The target is a DUF1476 domain-containing protein from Phycisphaerae, possibly just one domain of the full protein. The binder is a nanobody (VHH).

Target sequence: MSGFSKREDAFENKFAFDAEKRFKVEARRNKLLAQWFGDRAKMSADQIAQYAAELIQHDLKKPGDDDVLKKLAADLKARGVTVSETEVRAEMSRCVQIASEQTANEG

Starting binder: EVQLQASGGGFVQPGGSLRLSCAASGYDLSSYSVGWFRQAPGKEREFVSAIFNDPDDDTYYADSVKGRFTISRDNSKNTVYLQMNSLRAEDTATYYCAPLALAYAGRGSSDSDYWGQGTQVTVSS

This is the structural model for those sequences.
């Protein structure tokens, strides 16, 4: 038990550590997306922080479901902000890249 | 397997309070973002609350529990708590805690080993 469990625990700990790093990238991406959204929607800093929390909660509502693009597009339309789907997708990709760089530098 | 153990459930009247505990064995819980989830009979497991592993310990809540539930972390006890106040019948469920990243890695949604036994909360008049 102890010898076998020790080896499996070491493997599981690395898997959990790697998964936590990926999760942090996604959370950082959502904060960056909220800033971008808020700039276009002319939101205050407090409103942007609240929206970042909404994006993160959206990802947390259903495990395995990450449809933040759909939420962003709907929220932009609801505020009357004209942004093409292509531009939203490009911004999401940019935010993923930046989030990956920022979380790597925090390590 | 990385496992978290939820405890502290029970029977309570509407308006009552309970505090759930989430403890880990075999690793340092302070290194992970932790979430609470719940599942009522015949329903999908749903997100309740989370506390992130970042310098500010950012917390998040499902809309249905915001203002009534408070998540917190005590690193000296390697434990995460969920304080549940103003309980309603709709809060009746089995409550589970898990590392957020593992719950969302695609293995946690249907894999009972990641979720553990959970703790039953029953709110009934």
């Amino acid at each position: 038990m102890s010898g076998f469990s020790k080896r499996e625990d070491a493997f599981e700990n690395k898997f959990a550590f790697d998964a936590e790093k990926r999760f942090k990238v996604e959370a950082r991406r959502n904060k960056l997306l909220a800033q971008w959204f808020g700039d276009r929607a002319k939101m205050s800093a407090d409103q942007i922080a609240q929206y970042a929390a909404e994006l993160i909660q959206h990802d947390l509502k259903k495990p395995g479901d990450d449809d933040v693009l759909k939420k962003l597009a709907a929220d932009l339309k609801a505020r009357g902000v004209t942004v093409s789907e292509t531009e939203v997708r490009a911004e999401m990709s940019r935010c993923v890249q930046i989030a990956s760089e920022q979380t790597a530098n925090e390590g | 397997e990385v496992q978290l153990q939820a405890s502290g459930g029970g029977f309570v009247q509407p308006g009552g309070s309970l505090r759930l505990s989430c403890a880990a064995s075999g690793y340092d819980l302070s290194s992970y973002s932790v979430g609470w989830f719940r599942q009522a009979p015949g329903k999908e497991r749903e997100f309740v609350s989370a506390i992130f592993n970042d310098p500010d310990d950012d917390t998040y809540y499902a809309d249905s529990v915001k203002g009534r539930f408070t998540i917190s972390r005590d690193n000296s006890k390697n434990t995460v708590y969920l304080q549940m106040n103003s309980l309603r019948a709709e809060d009746t469920a089995t409550y589970y805690c898990a590392p957020l990243a593992l719950a969302y890695a695609g293995r946690g949604s249907s894999d009972s080993d990641y979720w553990g036994q959970g703790t039953q909360v029953t709110v009934s008049s």

The site is mostly helical. On the target, F15, A16, A19, F23, A27, I56, L60 and the loop residue P63 offer nonpolar surface, amid charged residues such as E20, K24, E26 and K31. Numbering runs sequentially along each chain rather than by an antibody scheme, and all mutations are in the binder. Every structure and effect described here is computed, not measured.

## Candidate 1

L29I/N53D/D58T/D111S changes all three CDRs. In CDR2, N53 rests against target K24 and D58 forms a salt bridge with target K31, while L29 and D111 make no lasting contact. Introduced into the starting binder, the set is a large setback for predicted binding. No reliable pose emerges. Losing the salt bridge may contribute, but the four effects cannot be separated.

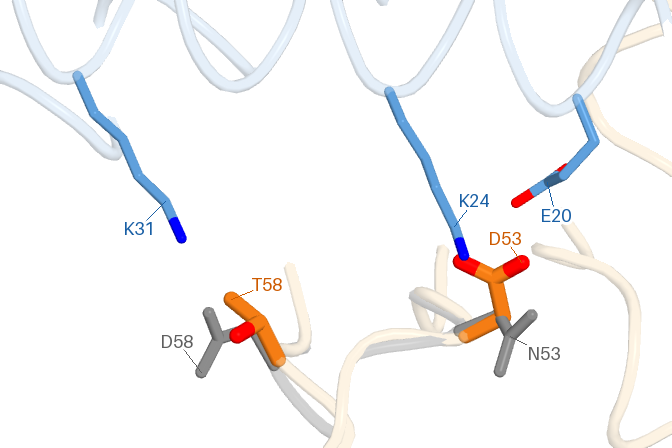
N53D and D58T overlaid on the starting pose near target E20, K24 and K31, with old side chains gray, new ones orange and target residues blue. Only one of the repeated predictions is pictured each time, with dashes for its possible hydrogen bonds; the discussion ignores those that don't recur across predictions.

## Candidate 2

A101I enlarges a CDR3 residue that sits against target A19, E20 and F23. Predicted affinity falls sharply, and the binder cannot be placed with confidence. The space against this helix is probably too shallow for a branched side chain.

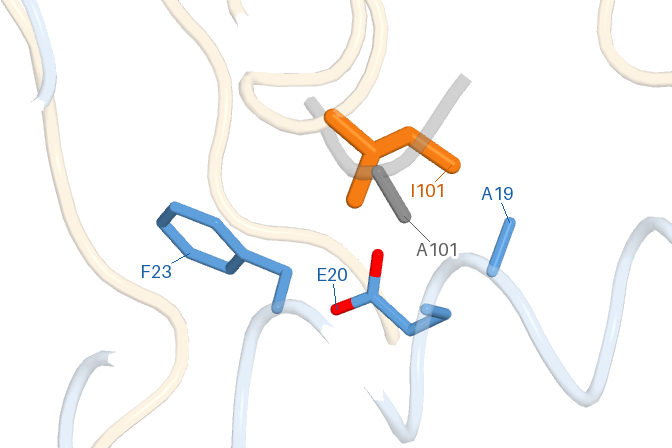
A101I with target A19, E20 and F23.

## Candidate 3

A101G removes the methyl group facing target A19, E20 and F23. With this mutation, the binder is expected to bind better, and it becomes the best design so far. G101 only grazes those residues, but binder V2 gains a backbone hydrogen bond to target E12 and binder Y114 meets target F15. The smaller residue may let the binder settle differently.

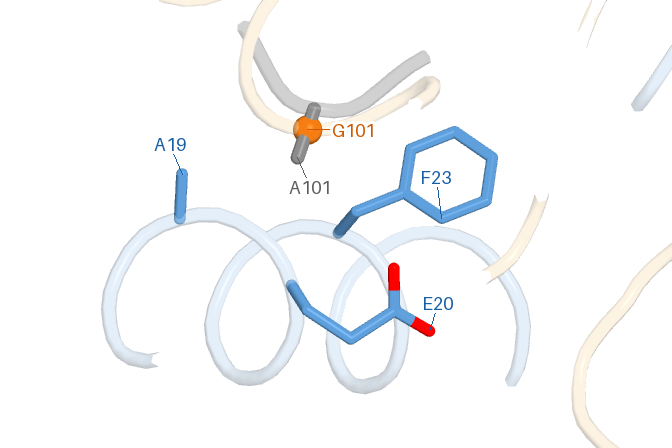
A101G with target A19, E20 and F23.

## Candidate 4

G101A/A103V/Y104R/R107H reworks CDR3. G101 skims the helix, A103 has no stable contact, and R107 touches target F15. Y104 lies against target F23, L60 and P63 and hydrogen bonds to the L60 backbone. Modelled target engagement improves on the best design so far, and all four mutations carry forward.

A101 regains its contacts, V103 reaches target L60 and H107 meets target P63. R104 lies along target F23 and D59 and forms a salt bridge with E26. Framework residue F37 also reaches target L60, although a few contacts elsewhere are lost. Charge pairing and added nonpolar cover plausibly help, but no mutation can be credited alone.

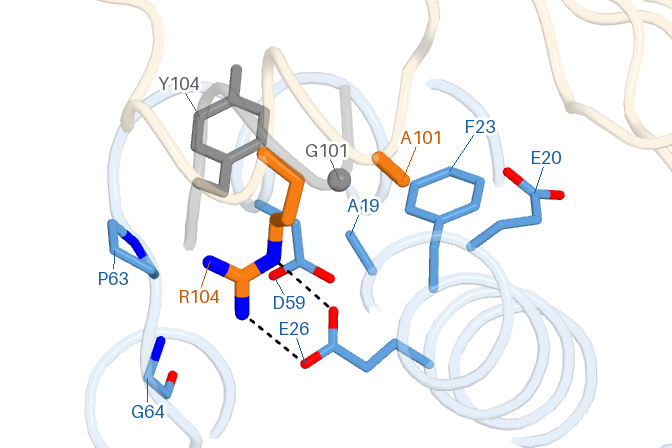
Y104R and G101A with target A19, E20, F23, E26, D59 and P63.

## Candidate 5

Y32F removes the hydroxyl from a CDR1 ring touching target A16, F17 and E20. The change is neutral for predicted binding and is not kept. F32 makes the same contacts, suggesting that the hydroxyl adds little.

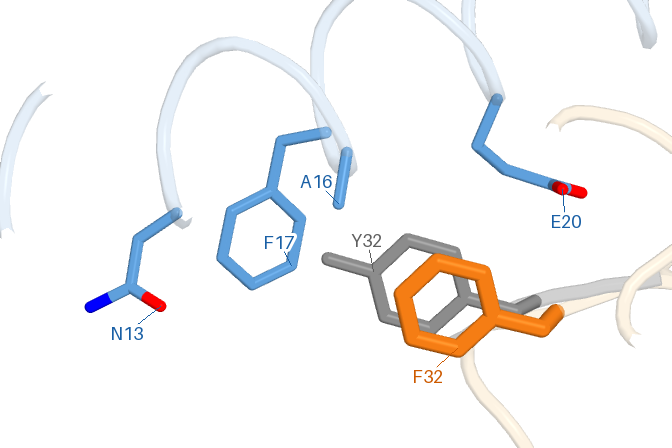
Y32F with target A16, F17 and E20.

## Candidate 6

L100F puts a ring where CDR3 meets target F23 and L60. The variant shows a large loss of predicted affinity. F100 still touches both, but the surroundings rearrange: binder F37 leaves target L60, while binder F52 and Y60 move onto it. The ring probably fits this space less well than leucine does.

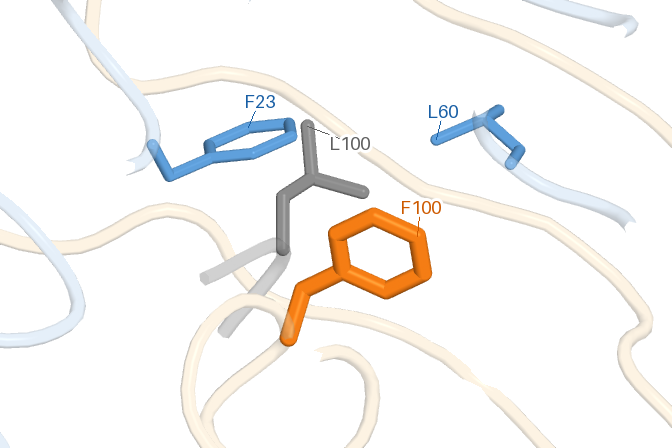
L100F with target F23 and L60.

## Candidate 7

R104G removes the side chain that runs along target F23 and D59 and pairs with E26. If it is made, the binder is expected to bind worse. G104 only brushes the target, and binder F37, A101 and H107 each lose a contact. Arginine seems to provide both a salt bridge and support for its neighbours.

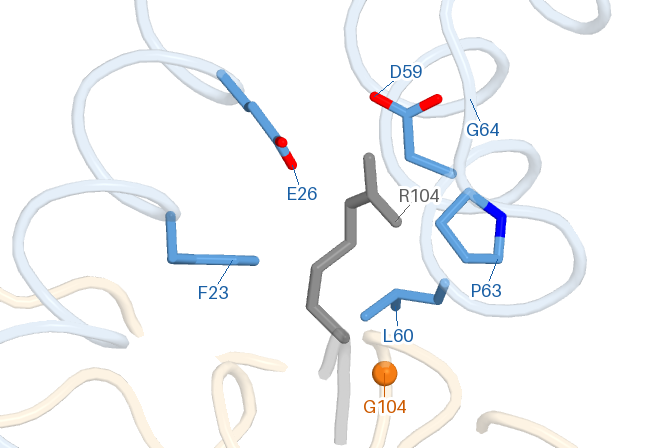
R104G with target F23, E26, D59, L60 and P63.

## Candidate 8

R104N replaces the same partner of target F23, E26 and D59 with a shorter, neutral residue. Modelled engagement is reduced relative to the best design so far. N104 keeps the F23 contact and hydrogen bonds to E26, but no longer lies along D59. A hydrogen bond apparently cannot replace arginine's charge and reach.

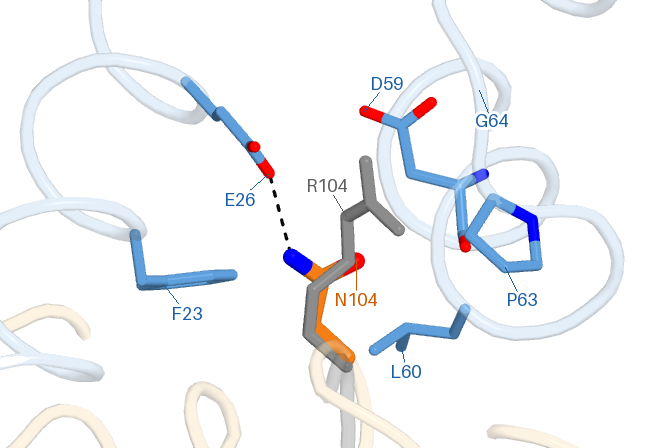
R104N with target F23, E26 and D59.

## Candidate 9

S31G/N53D/P55V/R104S spans the three CDRs. S31 grazes target E20, N53 grazes E20 and K24, P55 touches E106, and R104 pairs with E26. Together, the mutations are a setback for predicted binding. D53 gains a salt bridge with target K24 but sits near the like charge of E20, while G31 and V55 change little. S104 loses the E26 salt bridge, a likely contributor given the two preceding candidates.

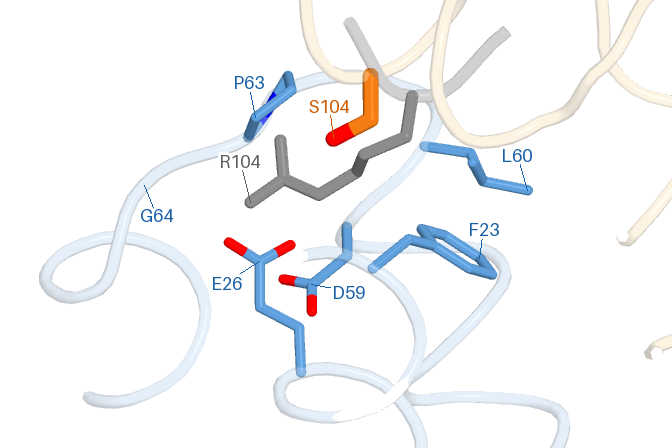
R104S with target F23, E26, D59 and P63.

## Candidate 10

Y27L/N53E/P55G/L102R alters two light contacts, Y27 with target A16 and N53 with target E20 and K24. It also alters two firmer ones, P55 with target E106 and L102 with target F15 and A16. Predicted affinity drops. L27 remains marginal and E53 pairs with target K24, but G55 and R102 make no consistent contact. The new salt bridge probably fails to offset the lost packing.

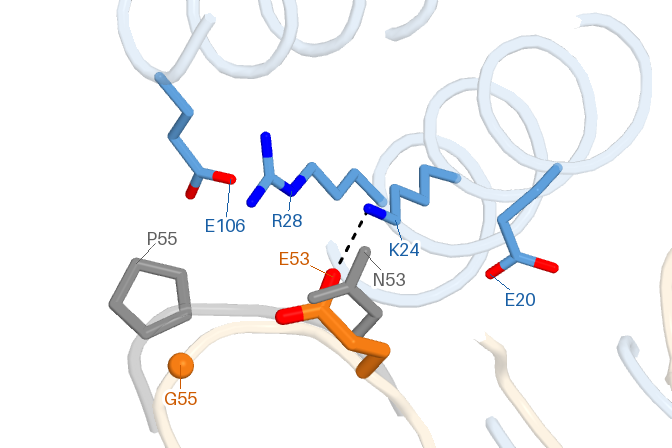
N53E and P55G with target E20, K24, R28 and E106.

## Candidate 11

D54Y replaces a CDR2 acid in slight contact with target R28 and E106. The resulting binder is expected to bind worse. Y54 rests against E106, yet that may be worth less than a negative charge near R28.

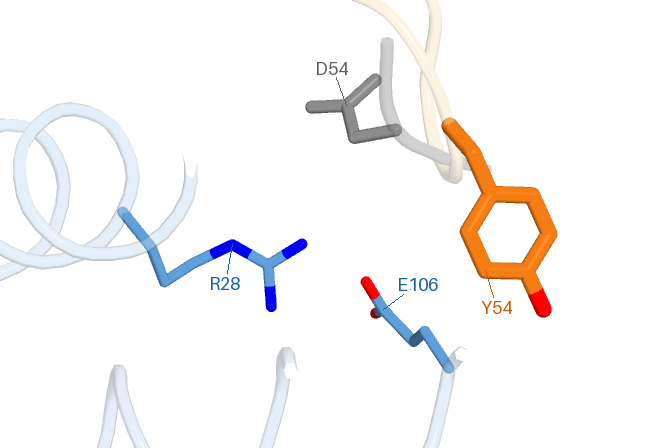
D54Y with target R28 and E106.

## Candidate 12

H107L changes the CDR3 residue touching target P63. Modelled engagement is comparable to the best design so far, which stays in place. L107 contacts target F15 instead, apparently an even trade.

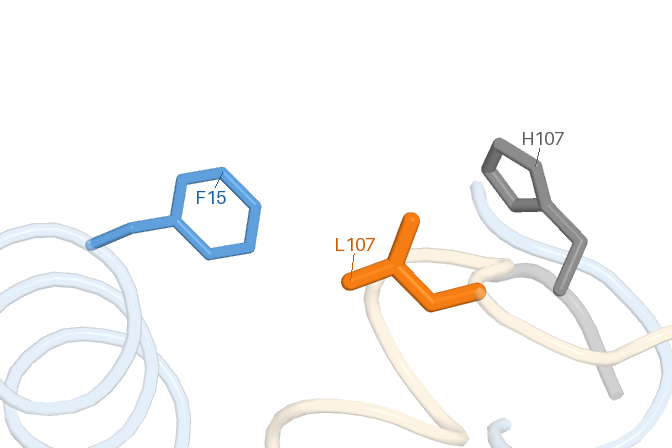
H107L near target F15, with the earlier binder overlaid on the new pose.

## Candidate 13

F52I replaces a CDR2 ring lying against target F23, A27 and I56. This is an improvement for predicted binding and gives a new best design so far. I52 keeps F23 and A27 but gives up I56. Nearby, binder D54 forms a salt bridge with target R28 and binder D58 settles against target K31. The smaller side chain may let CDR2's acids approach these basic residues.

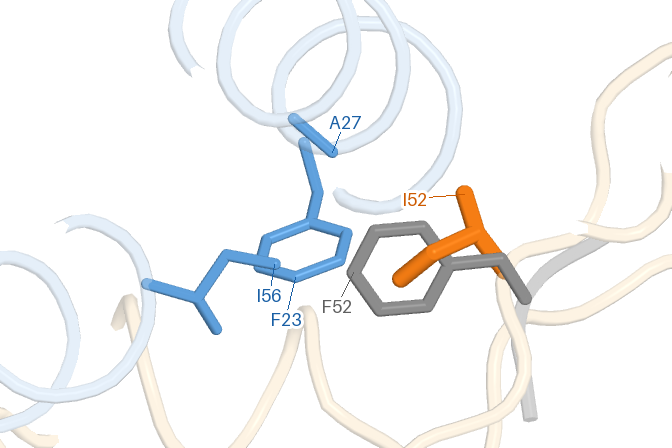
F52I with target F23, A27 and I56.

## Candidate 14

S31K lengthens a CDR1 residue that only grazes target E20. Predicted affinity is about level, and the mutation is not kept. K31 of the binder stays just as peripheral, forming no salt bridge despite its complementary charge.

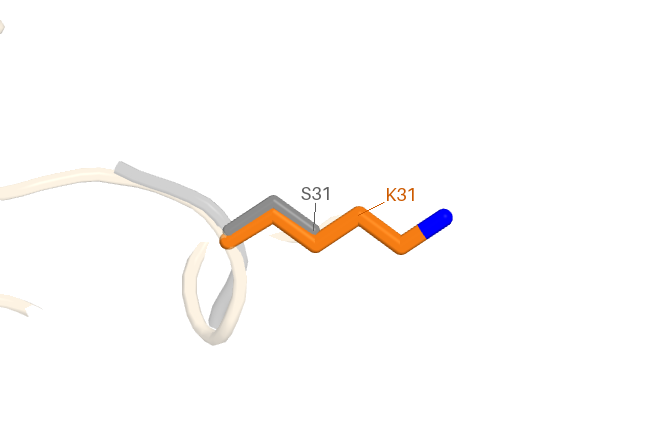
S31K, with no target residue close enough to draw.

## Candidate 15

Y32I/N53Y/D54Y/V103Q changes four contacts. Y32 touches target A16 and E20, N53 touches K24, D54 pairs with R28, and V103 covers L60. With all four mutations, the binder is expected to bind far worse. Y53 stays on target K24, and Y54 hydrogen bonds to the target backbone at K24 and R28. However, the R28 salt bridge disappears, as does that of binder D56 with target K31, and I32 and Q103 hardly reach the target. These losses likely outweigh the new bonds.

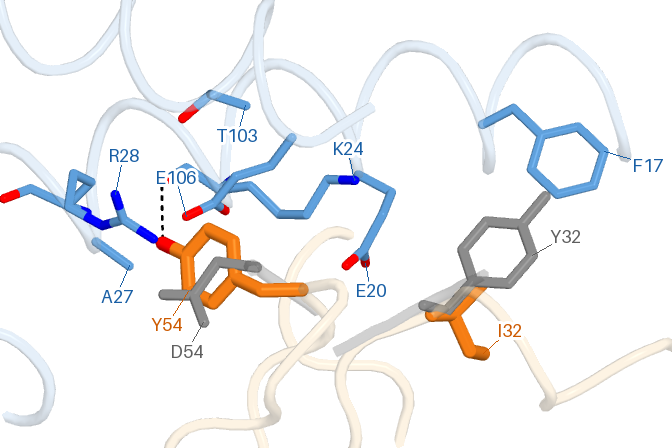
D54Y and Y32I with target F17, E20, K24, R28 and E106.

## Candidate 16

Y32F/I52T/L100I/L102F alters the nonpolar contacts. Y32 meets target A16 and E20, I52 meets F23 and A27, L100 meets F23 and L60, and L102 meets F15 and A16. Modelled engagement is greatly reduced. F32, I100 and F102 keep their partners, but T52 only skims target F23, and binder D54 and D56 lose salt bridges. Y32F was neutral alone in an earlier design, so the other three are likelier causes, perhaps through a loosened CDR2.

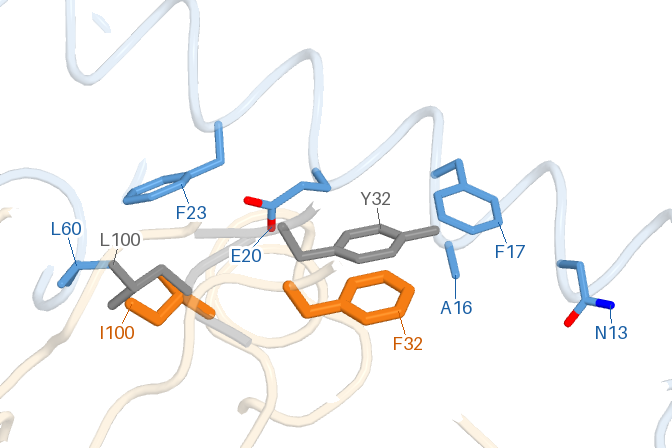
Y32F and L100I with target A16, F17, E20, F23 and L60.

## Candidate 17

Y27K/S31H/P55I/R104K starts from Y27 and S31, which brush target N13 and E20, and P55, which touches target E106. R104 by now pairs with target E26, lies along F23, D59 and L60, and hydrogen bonds to the backbone of D59 and K62. The set is neutral for predicted binding and is not kept. The first three positions keep similar contacts. K104 loses the backbone bonds and some packing but retains the E26 salt bridge, suggesting that this pairing matters most.

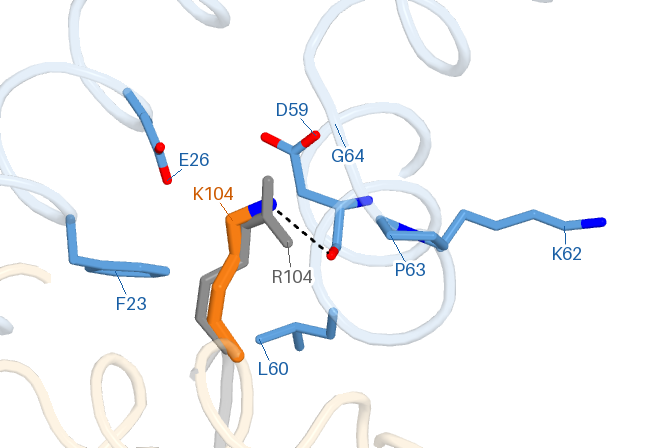
R104K with target F23, E26, D59, L60 and K62.

## Best design and target preferences

The best design overall is candidate 13, which differs from the start by F52I/A103V/Y104R/R107H. It is predicted to bind far better than the starting binder, with a confidently modelled interface.

Final binder: EVQLQASGGGFVQPGGSLRLSCAASGYDLSSYSVGWFRQAPGKEREFVSAIINDPDDDTYYADSVKGRFTISRDNSKNTVYLQMNSLRAEDTATYYCAPLALVRAGHGSSDSDYWGQGTQVTVSS

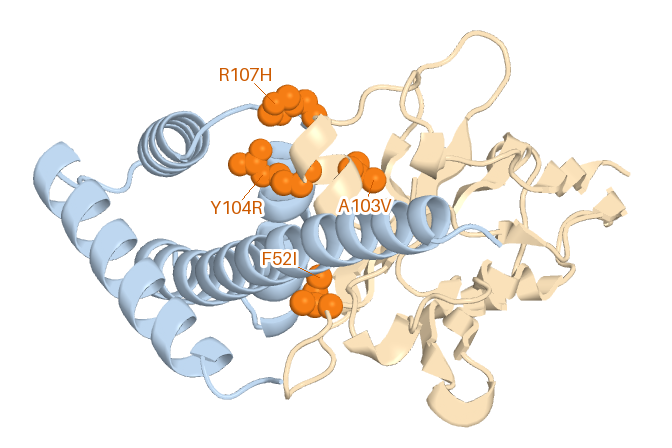
The whole final complex, with the target pale blue, the binder pale orange and side chains that differ from the start as orange spheres.

The predictions favor closely fitted nonpolar side chains around target F23 and L60. Binder I52, L100 and V103 supply these, supported by framework F37 and F47. Position 101 needs to stay small, as alanine or glycine. L102 covers target F15 and A16, and either tyrosine or phenylalanine serves at position 32, beside S33 and its hydrogen bonds to target E20.

Around this core, the predictions favor complementary charge: a long basic residue at binder position 104 for target E26, and acids at 54, 56 and 58 for target R28 and K31. Binder positions 31 and 107 appear more tolerant.

The changes to avoid, by these predictions, are added bulk at 100 or 101, short neutral residues at 104, and tyrosine at 54. Acids at 53 can pair with target K24, but every combination containing one has weaker predicted binding.